# Residue replacements in a nanobody against ribosomal protein uL22

The target was large ribosomal subunit protein uL22 from the Bacteroidota/Chlorobiota group.

Target sequence: MQARAVRRHIRSSPLKMRRVINLVRDRSVPEAVAILDYMPQKVTGVVEKTIRSAVYNLMDQHDERFDEGALKLKEIRADEGPTFQRHQARARGRAAPIRKRTTHLKVVVAVEEEAPEEAAA

Starting nanobody, numbered sequentially along its chain: QVQLQESGGGLVQAGGSLRLSCATSTHSVLIYGMAWFRQAPGKEREFVAVLIWKDGSTDYANSVKNRFTISRDNAKNTVYLQMNSLKPEDTAVYYCAALYPPSDYRDPENYRNWGQGTQVTVSS

Here is the predicted structure of the unmutated complex.
């Protein structure tokens, strides 16, 4: 039982996003949310909200109840999105391009099941 | 999903008061807020009140504003709905529900974790 949430065009670099998601990559979902709640950064707020959306999608797509302590981050990754270019005047009188990187964040949550019983198996 | 259990419902005369409780089976950091909804026979579930965990903010349906108060205890495992000045039109099954995403809390379609409900009956 799993679900995903994707958030595109986040105004933060993939490098900055990866530093945050690496702190929670090997944690359960409740642990990840608790860690992110302690970090008052814009990027951590976006990650936390995306995780919560994946949990809601799991609940929306499945009628079966689950133990929240059994929720795992099956996948959390930051992919490079489009880079936007802005120009900002500099002290030397000539505008220079400023690159604004973006990130696509993908989160997959799953209920950890060690040996699900399947009729075909 | 934590289990939600409402209690405190019953029969009360118009003008009376009741306090509903919604106990969660355990603490959950995944819950963004808790809400109360109600459903009268033959009607759709309607929003009553919400409490948002992060900032403690509350909101109420216009029909209950200034009569109902949502709160939680310091242990954070129980949410209350204090219902004062009850009217016969408040008669319904009252449900608590847990909101996981930061979304439109007035829409019952944004909830997937509901309690079993508790009956409130207000006699005239």

All structures and effects on binding were computational predictions, not measurements.

## Design 1: Arg106Tyr/Arg112Leu

For Arg106Tyr/Arg112Leu, the predicted outcome was a large loss of affinity against the starting nanobody, which served as the baseline. Both positions lay in the binder's CDR3 loop. Arg106 had no stable contact, whereas Arg112 had rested against target Met59 and Asp60, forming a salt bridge with the latter. The variant could not be placed reliably on the target, so the loss could not be traced to either replacement. Neither was carried forward.

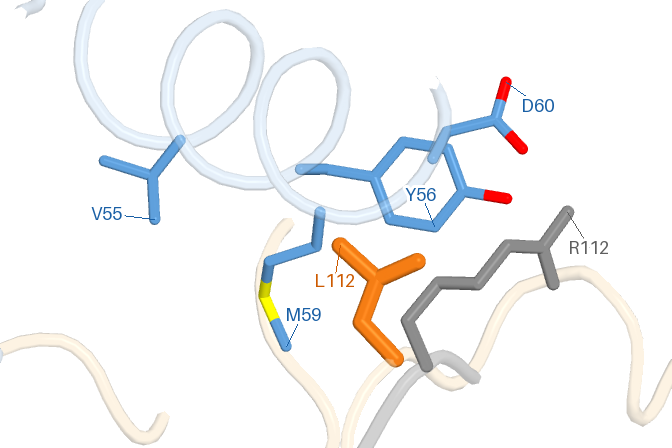
Arg112Leu is overlaid on the baseline pose, with the old side chain in gray, the new one in orange, and target Val55, Tyr56, Met59 and Asp60 in blue. Throughout, dashed lines are the polar contacts of just the one model drawn; only those that persist from model to model count as bonds in the text.

## Design 2: Pro101Tyr/Glu109Ser

The Pro101Tyr/Glu109Ser variant's predicted affinity rose far above the baseline. In CDR3, Pro101 had leaned on target Tyr56, while the new tyrosine lay against target Lys49, Arg52 and Ser53. An aromatic ring suits the long aliphatic stems and positive ends of lysine and arginine, which may have helped. Binder position 109 kept its backbone hydrogen bond to target Tyr56.

Elsewhere, binder Gln1 added a hydrogen bond to the backbone of target Phe66. Target Arg52 gained a hydrogen bond with the backbone of binder Tyr100 and lost one with that of binder Val29. The two replacements, whose contributions could not be separated, both entered the new baseline.

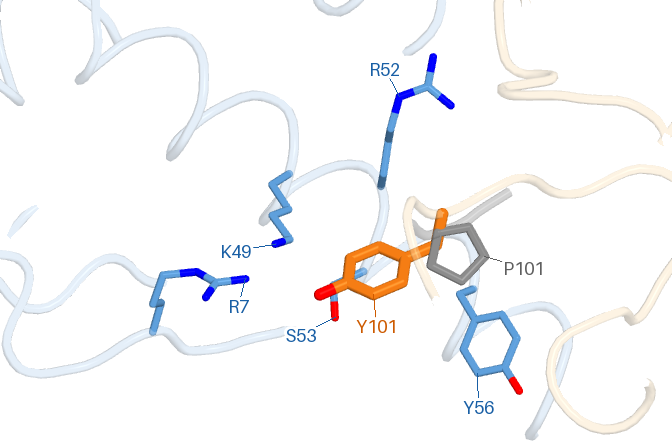
Pro101Tyr is shown with target Lys49, Arg52, Ser53 and Tyr56.

## Design 3: Asn110Phe/Asn113Trp

With Asn110Phe/Asn113Trp, the modelled interaction was severely undermined. In CDR3, Phe110 settled against target Tyr56, which Asn110 had only grazed. Trp113, however, gave up the asparagine's hydrogen bond to target Arg65 for marginal contact with that residue and Met59. Binder Gln1 also lost its packing on target Met59 and both hydrogen bonds to target Phe66, suggesting that the added bulk disturbed the nanobody's N-terminus. The baseline stood.

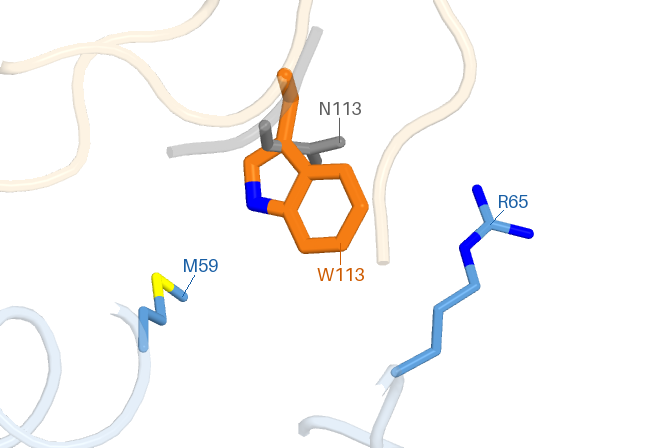
Asn113Trp is shown beside target Met59 and Arg65.

## Design 4: Tyr100Trp/Asn113Trp

The prediction for Tyr100Trp/Asn113Trp was a large loss of affinity, and the pair was dropped. Tyr100 in CDR3 had packed against target Met59 and Glu68, hydrogen bonding to Glu68 and, through its backbone, to target Arg52. Binder Asn113 had bonded to target Arg65. No dependable pose emerged, but two bulky indole rings plausibly could not reproduce this polar geometry.

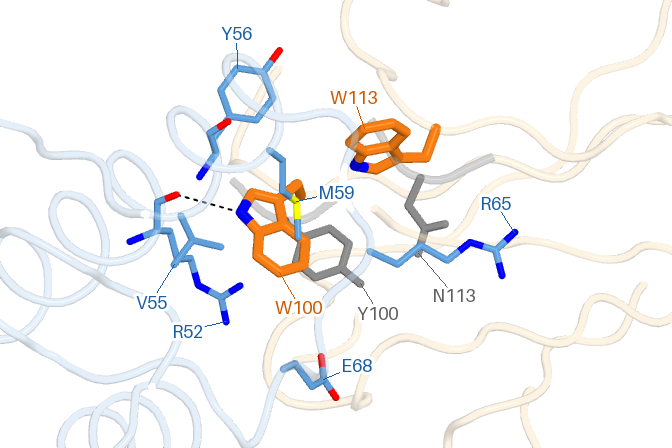
Tyr100Trp/Asn113Trp is shown among target Arg52, Met59, Arg65 and Glu68.

## Design 5: Tyr32Gln/Arg112Asn

The computed affinity of Tyr32Gln/Arg112Asn sank far below the baseline. In CDR1, Gln32 still lay against target Arg52, as the tyrosine had. In CDR3, Arg112 had spanned target Tyr56, Met59 and Asp60, with a hydrogen bond to the first and a salt bridge to the last. The shorter asparagine reached only Met59, touching it and bonding to its backbone. Binder Gln1 and Val2 also lost contacts. Reduced coverage of the target helix may have contributed, and the design was set aside.

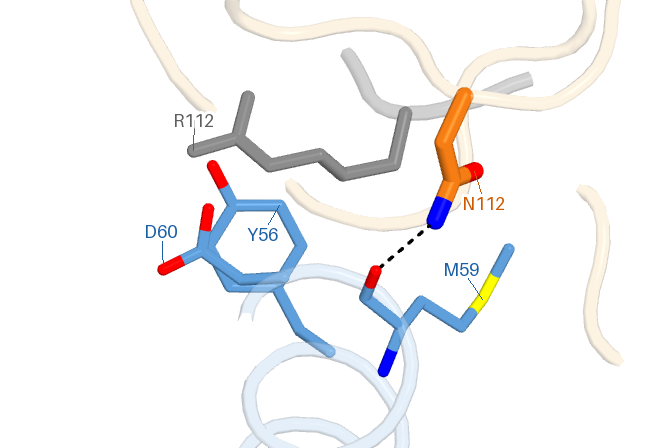
Arg112Asn is shown with target Tyr56, Met59 and Asp60.

## Design 6: Tyr101Gly/Ser109Gly

Tyr101Gly/Ser109Gly weakened the predicted interaction and was not kept. The packing of binder Tyr101 across target Lys49, Arg52 and Ser53 shrank to a faint contact with Arg52. Binder position 109 lost its backbone hydrogen bond to target Tyr56, and binder Pro102 left target Lys49. Glycine removes the side chain and frees the backbone, so CDR3 probably lost both contact surface and shape.

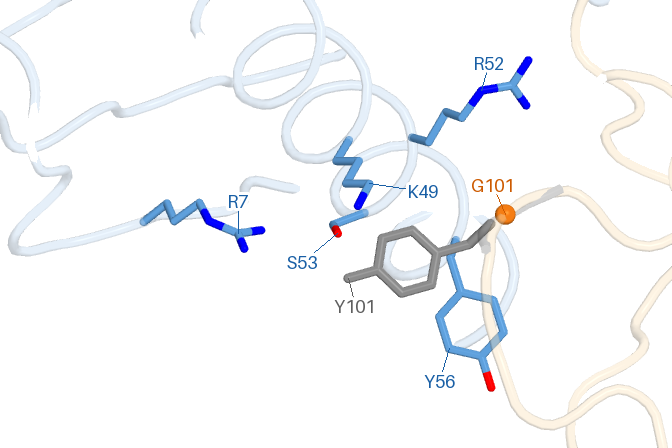
Tyr101Gly is shown with target Lys49, Arg52, Ser53 and Tyr56.

## Design 7: Ile31Leu/Tyr100His/Tyr101Phe

For Ile31Leu/Tyr100His/Tyr101Phe, the computed outcome was a large loss of affinity. Ile31 in CDR1 had only brushed target Arg52, but the two CDR3 tyrosines had together contacted target Lys49, Arg52, Ser53, Met59 and Glu68. Histidine may have been too short to keep the hydrogen bond to target Glu68, although without a trustworthy pose this remained conjecture. The baseline was retained.

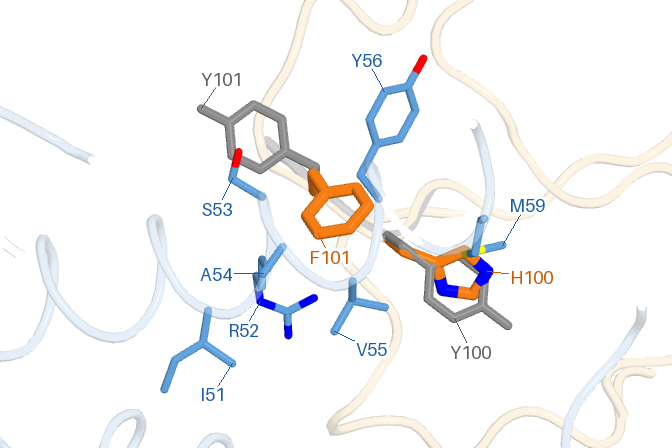
Tyr100His/Tyr101Phe is overlaid on the baseline pose near target Arg52, Ser53, Tyr56 and Met59.

## Design 8: Tyr32Asp/Asn110Ser

The Tyr32Asp/Asn110Ser variant's expected affinity fell far below the baseline, and it was discarded. Asp32 in CDR1 scarcely reached target Arg52, where the tyrosine had packed, suggesting that an opposite charge was a poor substitute for a ring in contact. Ser110 in CDR3 skimmed target Tyr56 much as asparagine had. Binder Val29 regained its backbone bond to target Arg52, but binder Gln1 lost a bond to target Phe66, and binder Pro102 came off target Lys49.

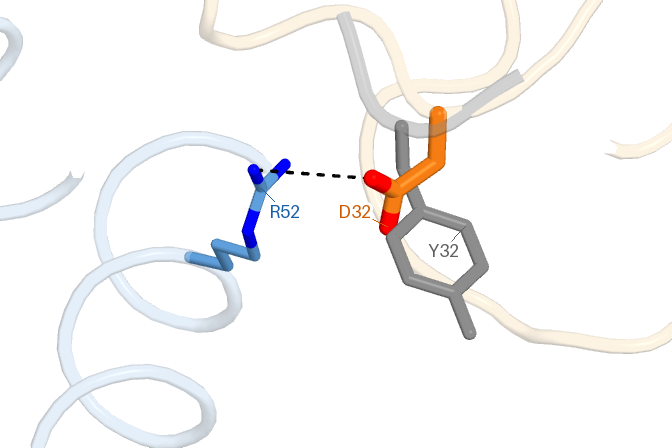
Tyr32Asp is shown beside target Arg52.

## Design 9: Ser109Gly/Asn110Asp

With Ser109Gly/Asn110Asp, the modelled interaction was undermined. In CDR3, Gly109 lost the backbone hydrogen bond to target Tyr56, while position 110 remained at the fringe of that residue. Binder Gln1, Val29 and Pro102 changed contacts as in design 8. Both designs containing Gly109 lost the Tyr56 bond, a hint that even a backbone contact can depend on the side chain. The baseline did not change.

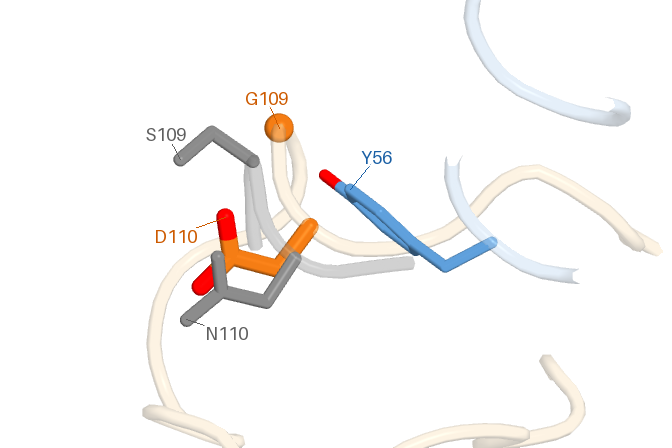
Ser109Gly/Asn110Asp is shown beside target Tyr56.

## Design 10: Leu30Met/Tyr100Gly

A large loss of affinity was predicted for Leu30Met/Tyr100Gly. Leu30 in CDR1 had nestled against target Val29, Pro30, Val33 and Glu68, a mostly hydrophobic patch, while its backbone bonded to target Arg52. Methionine offered a more flexible shape, and glycine in CDR3 removed the ring and hydroxyl that had met target Met59 and Glu68. Either could have mattered, but the variant's placement was too uncertain to tell. Neither was kept.

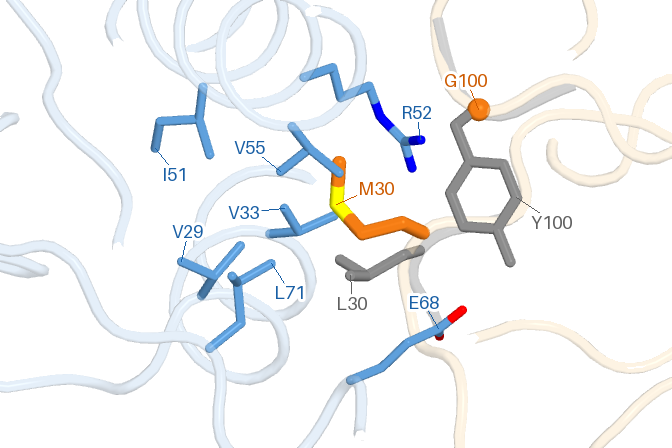
Leu30Met/Tyr100Gly is overlaid on the baseline pose near target Val29, Val33, Arg52 and Glu68.

## Design 11: Tyr101Glu/Asn110Trp/Asn113Glu

The predicted affinity of Tyr101Glu/Asn110Trp/Asn113Glu dropped far below the baseline, which stayed in place. Several of the new CDR3 contacts looked attractive. Glu101 left target Lys49 but lay against target Arg52, Ser53 and Tyr56, hydrogen bonding to Ser53. Trp110 made fuller contact with target Tyr56, and Glu113 met target Met59 and turned the hydrogen bond with target Arg65 into a salt bridge.

Against this, target Glu68 lost a backbone bond from binder Val2 and packing from binder Tyr100. The contacts did not explain so large a decline, though stripping water from two new charges may have been costly.

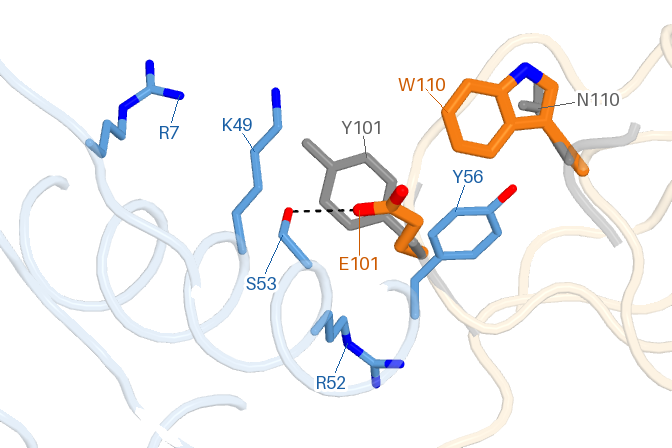
Tyr101Glu/Asn110Trp is shown with target Lys49, Arg52, Ser53 and Tyr56.

## Design 12: Asp55Gly/Tyr105Thr/Arg112Leu

With Asp55Gly/Tyr105Thr/Arg112Leu, the predicted interaction was reinforced. Binder positions 55 in CDR2 and 105 in CDR3 made no lasting contact before or after. Leu112 in CDR3 gave up the arginine's hydrogen bond and salt bridge yet still covered target Tyr56, Met59 and Asp60, suggesting that nonpolar packing sufficed there.

Binder Lys54 gained a salt bridge with target Asp37, perhaps because removing the neighbouring aspartate freed it. Binder Val2 and Tyr100 each lost a contact with target Glu68. No single replacement could be credited, especially as Arg112Leu had fared poorly in different company in design 1. All three entered the new baseline.

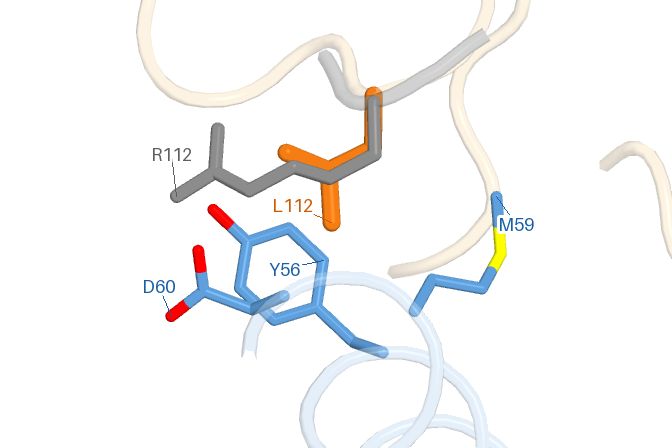
Arg112Leu is shown with target Tyr56, Met59 and Asp60.

## Design 13: Ile31Trp/Tyr101Phe

For Ile31Trp/Tyr101Phe, the predicted outcome was a large loss of affinity, so the pair was dropped. Ile31 in CDR1 had lightly touched target Arg52, and Tyr101 in CDR3 had covered target Lys49, Arg52, Ser53 and Tyr56. No reliable complex was obtained. Both designs with Phe101 fared badly, but both also altered binder position 31, so the missing hydroxyl was only one possible cause.

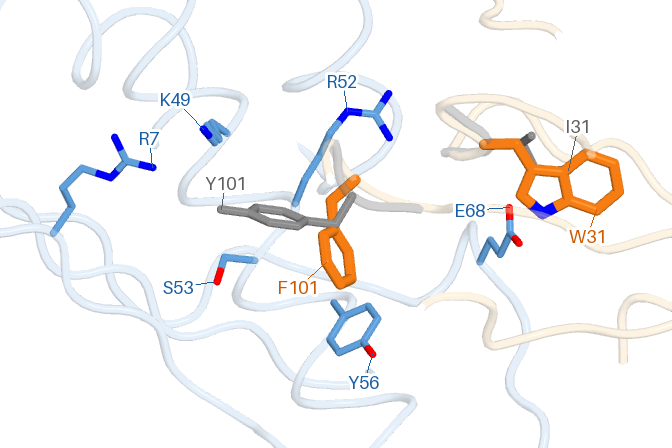
Ile31Trp/Tyr101Phe is overlaid on the baseline pose near target Lys49, Arg52, Ser53 and Tyr56.

## Design 14: Leu30Tyr/Tyr32Ser/Leu112Phe

The Leu30Tyr/Tyr32Ser/Leu112Phe variant's computed affinity sank far below the baseline. Rings replaced the leucines that had fitted against two target patches, one around Val33 and one around Met59, while serine removed the CDR1 ring that had lain on target Arg52. Crowding and lost packing were both plausible, but the pose was too uncertain to distinguish them. The design was not adopted.

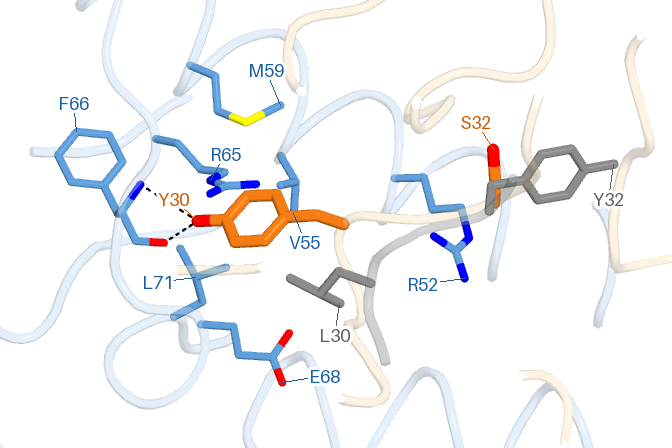
Leu30Tyr/Tyr32Ser is shown with target Arg52, Val55, Met59 and Glu68.

## Design 15: Ile31Leu/Tyr32Phe

Ile31Leu/Tyr32Phe greatly weakened the modelled interaction and was set aside. Both CDR1 replacements were conservative: position 31 still grazed target Arg52, and position 32 still rested against it. Binder Gln1 even gained a backbone hydrogen bond to target Glu68. The contacts offered no explanation for the result.

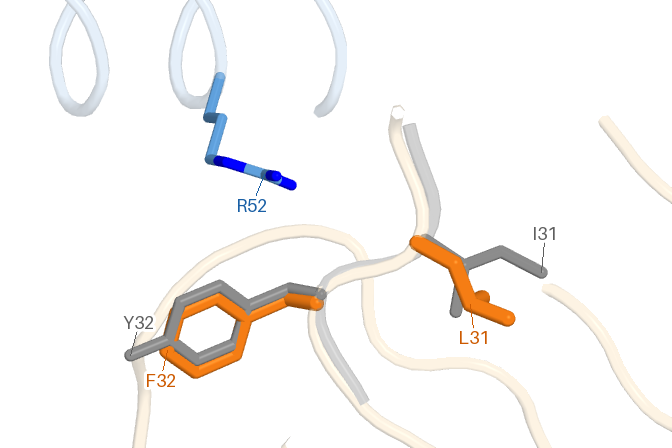
Ile31Leu/Tyr32Phe is shown beside target Arg52.

## Design 16: Ser28Arg/Leu30Val

The prediction for Ser28Arg/Leu30Val was a large loss of affinity. In CDR1, Ser28 had hydrogen bonded to target Glu68, and Leu30 had covered target Val29, Pro30, Val33 and Glu68. The variant had no convincing pose. Arginine may have been too long despite its complementary charge, or valine too short for the hydrophobic patch. The baseline was retained.

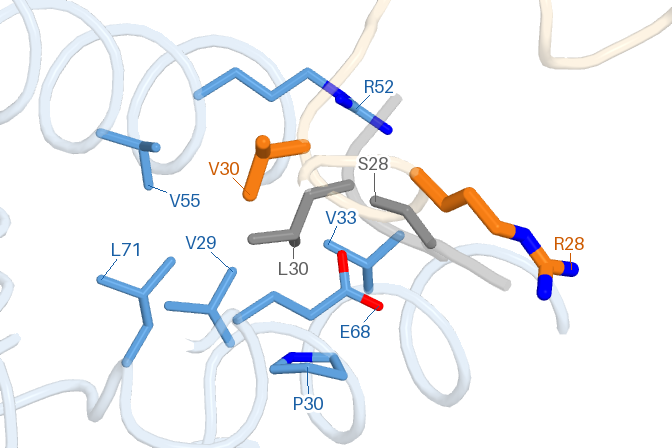
Ser28Arg/Leu30Val is shown with target Val29, Pro30, Val33 and Glu68.

## The resulting nanobody

The best design overall was design 12, which carried Asp55Gly/Pro101Tyr/Tyr105Thr/Glu109Ser/Arg112Leu. It was predicted to bind far better than the starting nanobody, and its interface was modelled with confidence.

Final sequence: QVQLQESGGGLVQAGGSLRLSCATSTHSVLIYGMAWFRQAPGKEREFVAVLIWKGGSTDYANSVKNRFTISRDNAKNTVYLQMNSLKPEDTAVYYCAALYYPSDTRDPSNYLNWGQGTQVTVSS

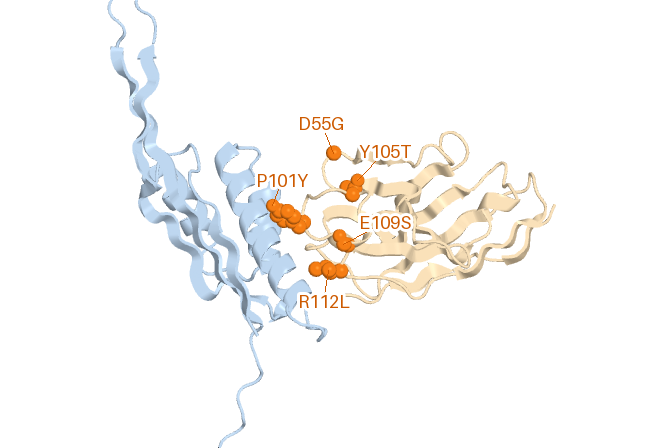
The whole final complex is shown with the target in pale blue, the binder in pale orange, and the side chains that differ from the start as orange spheres.

## What the predictions favored against uL22

Every design changed several residues, so preferences at single positions remained inferences. The predictions favored broad CDR3 coverage of the target's helical surface from Lys49 to Asp60. Tyrosine at binder position 101 covered target Lys49, Arg52, Ser53 and Tyr56, while tyrosine at 100 linked target Arg52, Met59 and Glu68. Binder Pro102 added packing and Ser109 a backbone hydrogen bond. Binder position 112 appeared to need enough reach to span target Tyr56, Met59 and Asp60, which leucine supplied without a charge.

In CDR1, the predictions favored a small hydrogen bond donor at 28 for target Glu68, leucine at 30 for the hydrophobic patch, and tyrosine at 32 against target Arg52. Polar contacts completed the interface, pairing binder Lys54 with target Asp37, binder Asn113 with target Arg65, and binder Gln1 with the backbone of target Phe66.

The predictions disfavored every design that altered binder positions 28, 30, 31, 32, 100, 110 or 113, removed Tyr101, or placed glycine at 109. Conservative swaps were no safeguard, and an added ring or salt bridge did not by itself signal better predicted binding.